Ranking minibinder variants against rice calcineurin B-like protein 5

The target is calcineurin B-like protein 5 from Oryza sativa subsp. japonica.

Target sequence: MMGCLPTKQVGRSTHSLNPREAVALAAETSFTVNEVEALYDLFRKLSNSIIKDGLIHKEEFHLALFRNKKTNLFVDRVFDLFDQKGNGVIEFDEFVRSLSVFHPDAPEEQKAGFAFKLYDLRQTGFIERHELKEMVLALLDESDLNITSDAVEMIVDRTFDQADTKGDERIDQEEWNEFVKNNPYVLRNMTLPYLKDLTMVFPSFVIHSEVSEADMVA

Starting binder sequence: PSEEERVKERMREELIRFIRDRMREILQALEERADELSDEQREFLEELYGQFERLLEIVKAGKEDIYDLIDEGDKLSKRLLFFYYIYIMSQ

Folding the sequences together gives this model.
Amino acid sequence: MMGCLPTKQVGRSTHSLNPREAVALAAETSFTVNEVEALYDLFRKLSNSIIKDGLIHKEEFHLALFRNKKTNLFVDRVFDLFDQKGNGVIEFDEFVRSLSVFHPDAPEEQKAGFAFKLYDLRQTGFIERHELKEMVLALLDESDLNITSDAVEMIVDRTFDQADTKGDERIDQEEWNEFVKNNPYVLRNMTLPYLKDLTMVFPSFVIHSEVSEADMVA
Amino acid sequence: PSEEERVKERMREELIRFIRDRMREILQALEERADELSDEQREFLEELYGQFERLLEIVKAGKEDIYDLIDEGDKLSKRLLFFYYIYIMSQ
């Protein structure tokens, strides 16, 4: 039977990351070669969690990144930002390059740029007041805080007024960069806490991937 | 120990470090911004510190599902992020 050889070869060593690719990605990012190799193991688990074609599909990404079933306006936006080639899936190189923004050593300008694109929900090149409000509301929901609607409006108004230095009722990239420079703690969610073990960034991947890995071995 | 048990222990160690780093950050804010914080802002940070402290004890006890504890840590970290928007509001 001809079909046995490729399957057996794939099961032993063909899952290994090409050493040249690992070195190239490490050189392009703030990750070490060892970290890129660890990311490959995570990528393989994610890319085989639902659709087993070696690519991360939106559903696999959403389940892994947003474990509660609650969706918000930012969920699809994060996937689109990771999908740099715009082909509807996340390939390993896109996964590594996009996660590089979250590396502690990544330039703050890159983190600010990613956050700007994330909050610019309509992709107009500006963060508008209603988009800032949606961000604050999503943060409140994720933090399980009980804040009055009046307090939310005050937070949005003051934050927007500090950022919109041109006074044109929208925040462009330059205004956002200056706002972040003056308030660097707003980028906290764009930085991995420690990069010695990446399971902290994606804790839901471990549970889902371990089940998938066991199914594959059996 | 199984590979799964080793992964969970690493996750627990990282979560402990994460919580301690957040608690240190809160203490630094309380000390460095003492004259700038309203009573309400100070109380928010003090309550958040207590929430991290209680979570730290639960994580150290090792009796709860680590994935639920990581989710709780993420929630508290987002409360700290929200505090910075409250602080911005008061400026």

All structures and effects on binding described here are computer predictions, not laboratory measurements.

The first mutant makes two changes in the starting binder's third helix, Y85W and M89A, and is predicted to be probably harmful. Tyr85 lies against target Met135, Leu139, Thr159 and Val186. Tryptophan reaches further hydrophobic residues but leaves Val186, alanine gives up target Met154 and Ile155, and the binder shifts. The two effects cannot be separated here, and the start remains the incumbent, the best design so far.

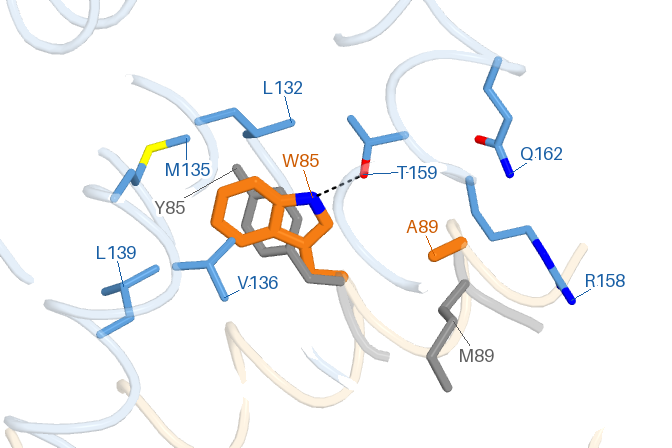
Y85W and M89A near target Met135, Leu139, Arg158 and Thr159, with old side chains gray, new ones orange and target residues blue. Here and below, any dashes link polar atoms that lie close in one sampled model; a bond that most other predictions lack is treated as absent in the text.

Y84I with Q91Y is expected to reduce affinity. Isoleucine still meets target Tyr185, as Tyr84 does, and the binder's terminal residue only grazes the target in either form. The binder moves, however, and its Asp71 loses a salt bridge to target Arg67, which may contribute.

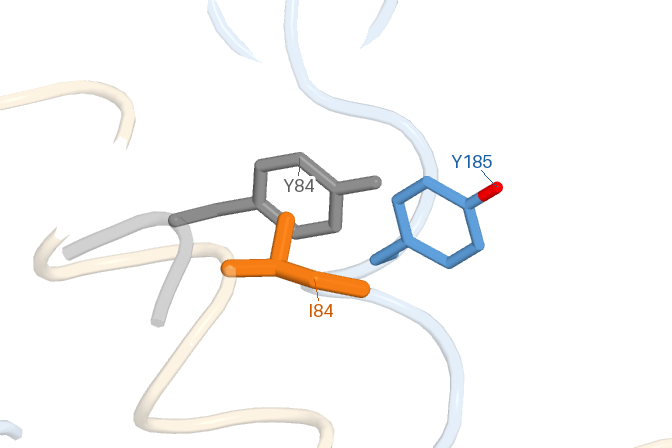
Y84I beside target Tyr185.

L80E, in the third helix, is predicted to diminish binding greatly. Leu80 has no stable contact with the target, yet with glutamate the binder can no longer be placed reliably. Contacts do not explain this; perhaps the leucine supports the binder's own fold.

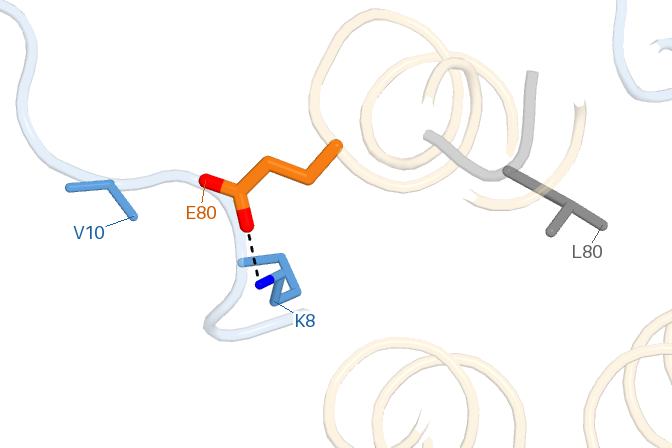
L80E, with the old binder overlaid on the new pose, near target Lys8 and Val10.

Together, E14Q and I86W are predicted to boost binding. In the first helix, Glu14 only brushes target Met200, whereas glutamine rests against target Tyr194 and makes a backbone hydrogen bond with it. Ile86 skims target Ile155, and tryptophan finds no lasting partner. The contacts point toward Gln14, though neither change is isolated. Both enter the incumbent.

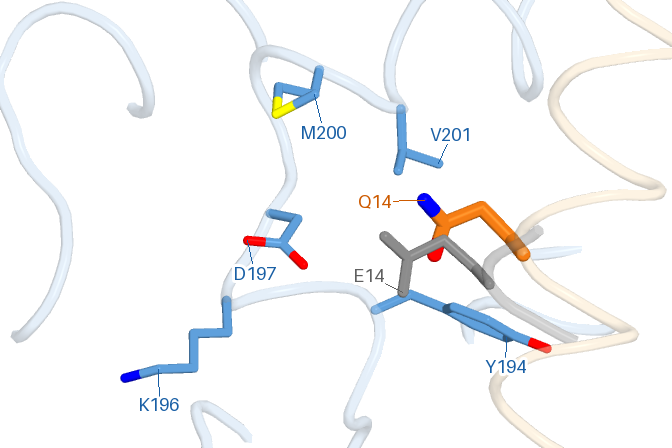
E14Q with target Tyr194, Asp197 and Met200.

The pair R33W and F82I is predicted to be harmless, without being helpful. Tryptophan leans on target Tyr185, which Arg33 hardly reaches. Isoleucine keeps Phe82's contacts with target Leu139, Leu140 and Leu145 but loses Ile147 and Ile155. The effects may cancel or both be small, and neither change is kept.

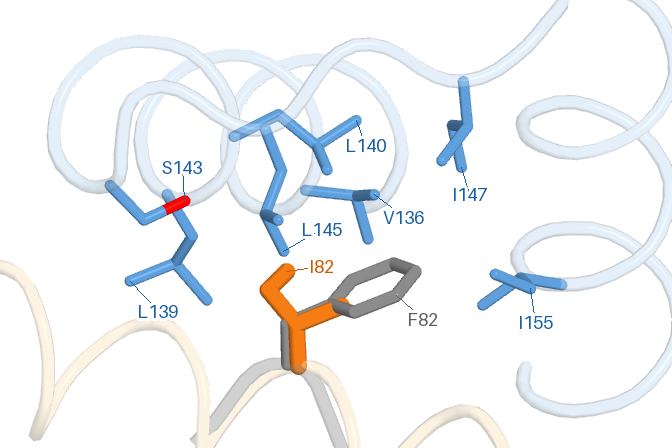
F82I among target Leu139, Leu140, Leu145, Ile147 and Ile155.

With Y67W, affinity is expected to fall. Tyr67, in the third helix, sits against target Arg67. Tryptophan retains that contact, adds a backbone hydrogen bond and reaches target Val201. But the binder shifts, and its Glu25 loses a salt bridge to target Arg188, so fitting the larger ring may cost more than it gains.

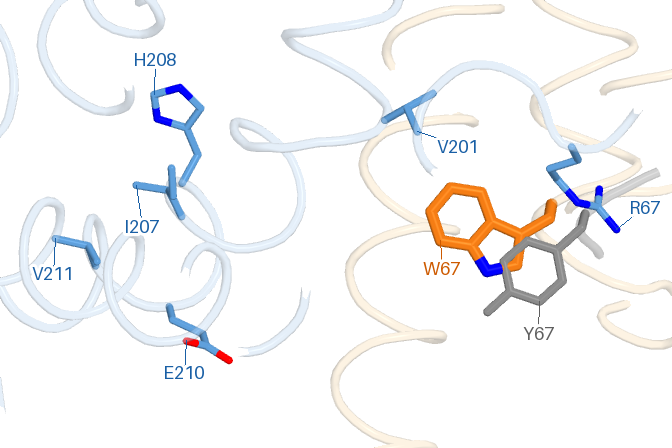
Y67W near target Arg67 and Val201.

A mutant carrying V7E and D74R is predicted to diminish binding. Binder position 7 moves from target Pro203 to Met200. Asp74 has only a glancing contact with target Lys69, while arginine hydrogen-bonds to target Thr191 and Val206. Meanwhile binder Phe18, Lys75 and Leu81 lose contacts as the pose shifts, which may outweigh the new bonds.

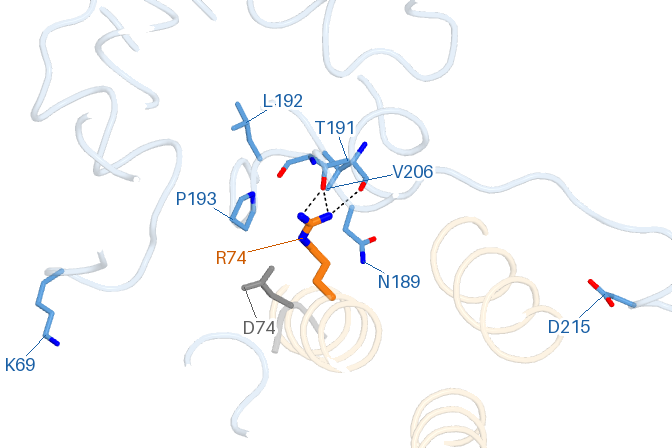
D74R with target Lys69, Thr191, Pro193 and Val206.

Y67E is expected to leave affinity about the same. Glutamate abandons target Arg67 for Val206 and His208, hydrogen-bonding to the histidine, but also approaches the negative charge of target Glu210. Gains and losses plausibly balance, and the incumbent keeps its tyrosine.

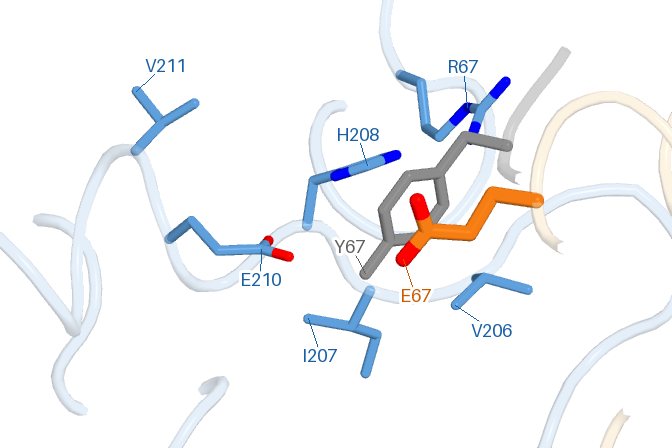
Y67E with target Arg67, Val206, His208 and Glu210.

On its own, F82I is predicted to be harmless. Again the smaller side chain holds target Leu139, Leu140 and Leu145 while releasing Ile147 and Ile155. This greasy patch apparently accepts a branched aliphatic residue about as well as an aromatic ring. With no clear gain, the incumbent stands.

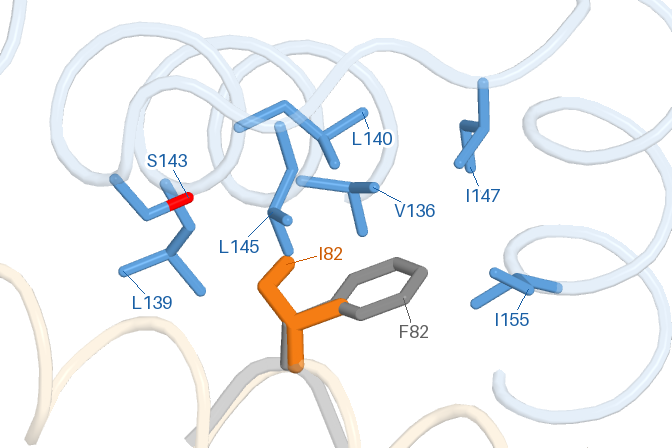
F82I facing target Leu139, Leu140 and Leu145.

Combining K78E with M89I is predicted to be very harmful. Lys78 forms a salt bridge with target Glu142. Glutamate pairs instead with target Arg188 and comes close to Glu210, and the binder adopts a different pose. Isoleucine at 89 exchanges target Met154 for Thr159. The charge reversal is the likelier cause, although it is not tested alone.

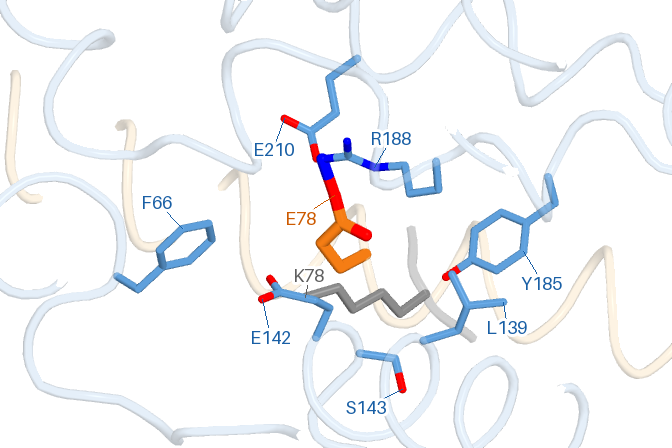
K78E with target Glu142, Arg188 and Glu210.

R33L plus Y84M is expected to reduce affinity sharply. Leucine loses Arg33's faint contact with target Tyr185, and methionine moves from that tyrosine to target Val186. The salt bridge from binder Glu25 to target Arg188 also disappears. Losing the aromatic pairing with Tyr185 may unsettle this end of the interface.

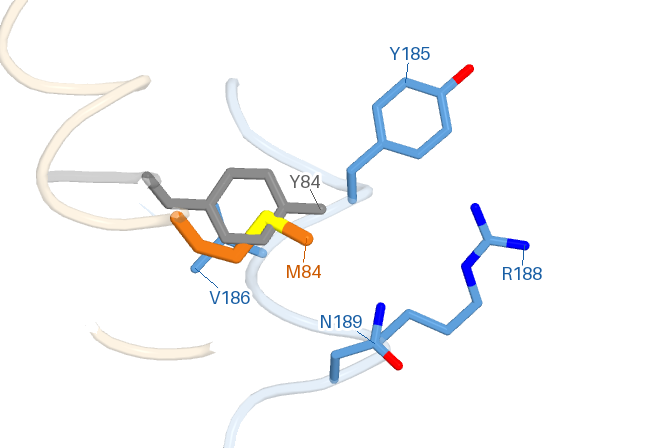
Y84M near target Tyr185, Val186 and Arg188.

For L15I, little change in binding is predicted. Leu15, in the first helix, scarcely reaches target Tyr194, and isoleucine has no consistent contact. A conservative swap at the edge of the interface seems to matter little, and it is not retained.

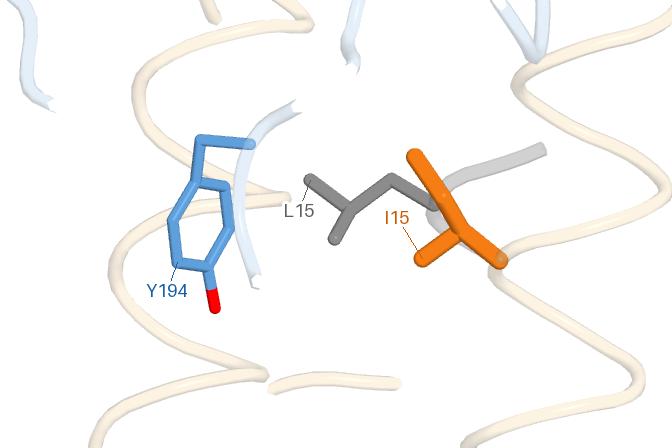
L15I beside target Tyr194.

R22N together with F82I is expected to enhance affinity. Arg22 in the first helix puts a positive charge near target Arg188; asparagine removes that charge and hydrogen-bonds to the arginine. Binder Ser77 and Leu80 now engage Arg188 too, while Ile82 covers the same target leucines as before. Since F82I alone is neutral on this incumbent, R22N probably drives the gain by relieving repulsion. Both changes are carried forward.

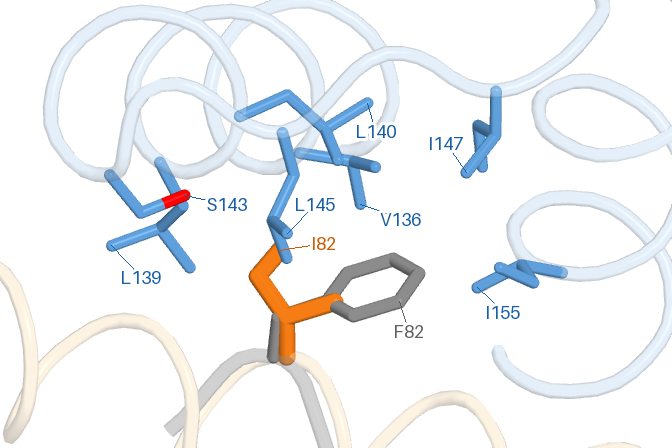
F82I against target Leu139, Leu140 and Leu145.

D71L and L80Q are jointly predicted to diminish binding severely. Asp71 forms salt bridges with target Arg67 and Lys69; leucine cannot, and lies against target Pro193 and Tyr194 in a shifted pose. Glutamine retains little of Leu80's contact with target Arg188. Either loss could be responsible, and the incumbent is unchanged.

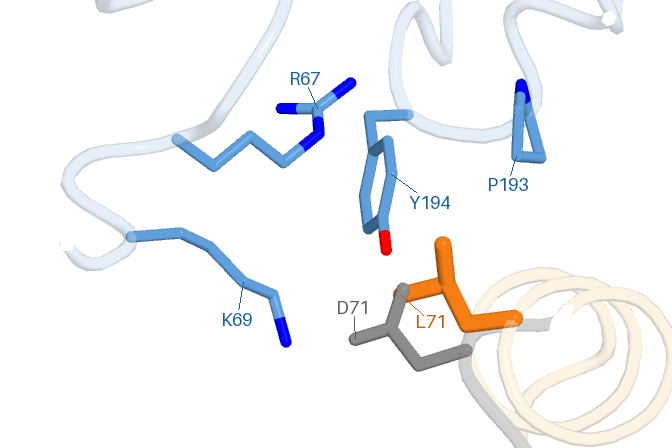
D71L with target Arg67, Lys69, Pro193 and Tyr194.

M89A by itself is predicted to boost binding strongly, and it joins the incumbent. Met89 touches target Met154, Ile155 and Arg158. Alanine keeps the latter two, though without the backbone hydrogen bond to Arg158, and binder Tyr85 gains contact with target Phe179. A small side chain may let the end of the helix settle better. This casts suspicion on Y85W in the first mutant, although the background there differs.

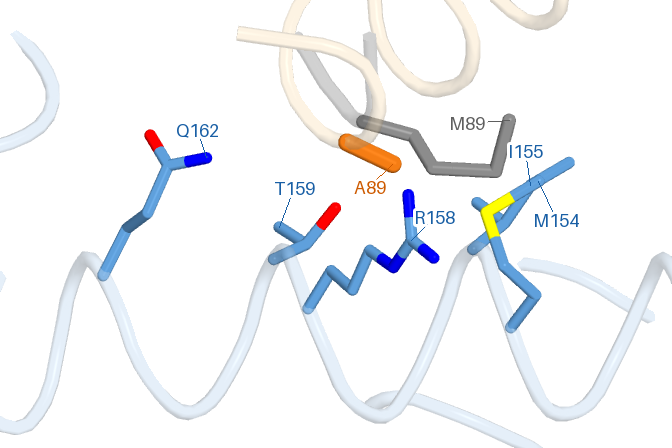
M89A near target Met154, Ile155 and Arg158.

Pairing Y67E with Y84R is predicted to be harmful. Glutamate gives up Tyr67's contacts with target Arg67 and Ile207. Arginine stays on target Tyr185 but brings positive charge near Arg188, which loses its hydrogen bonds to binder Asn22 and Ser77. Because Y67E is neutral on an earlier incumbent, repulsion from Arg84 is the more plausible cause. Neither change is kept.

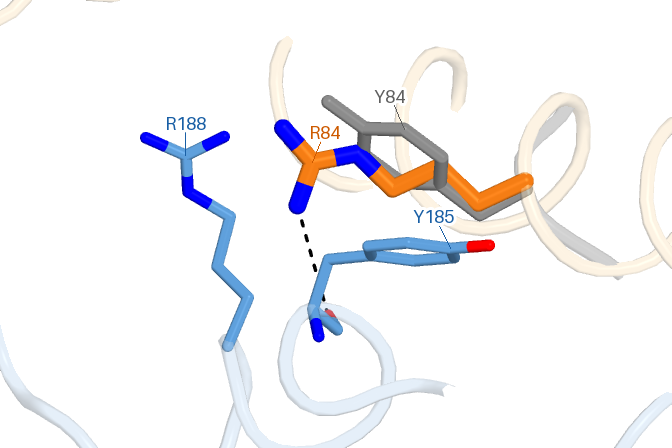
Y84R beside target Tyr185 and Arg188.

The best design overall carries E14Q, R22N, F82I, I86W and M89A. It is predicted to bind far better than the start, with a confidently modelled interface.

Final binder sequence: PSEEERVKERMREQLIRFIRDNMREILQALEERADELSDEQREFLEELYGQFERLLEIVKAGKEDIYDLIDEGDKLSKRLLIFYYWYIASQ

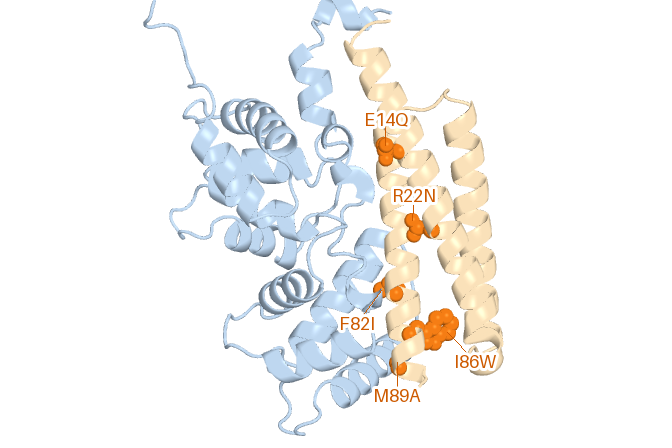
The final complex, with the target pale blue, the binder pale orange and side chains that differ from the start as orange spheres.

Against this target, the predictions favor a binder whose third helix carries most of the interface. Binder Leu81, Ile82, Tyr85 and Ile88 cover a hydrophobic surface that includes target Met135, Leu139, Leu140, Leu145, Phe179 and Val186. Position 82 accepts phenylalanine or isoleucine, while position 89 does much better with alanine than methionine. Tyr84, against target Tyr185, and Leu80 look worth keeping: every mutant replacing either fares worse, though only L80E is tested alone.

Around that core, the predictions favor complementary charges, with binder Asp71 facing target Arg67, binder Lys78 facing target Glu142, and binder Glu25 and a neutral, polar Asn22 facing target Arg188. Gln14 and Trp86 are favored as a pair, and binder position 67 tolerates tyrosine or glutamate. The predictions argue against positive charge near target Arg188, acidic residues at binder position 80 and probably 78, and tryptophan at 67 and possibly 85, where extra local contacts come with a displaced binder.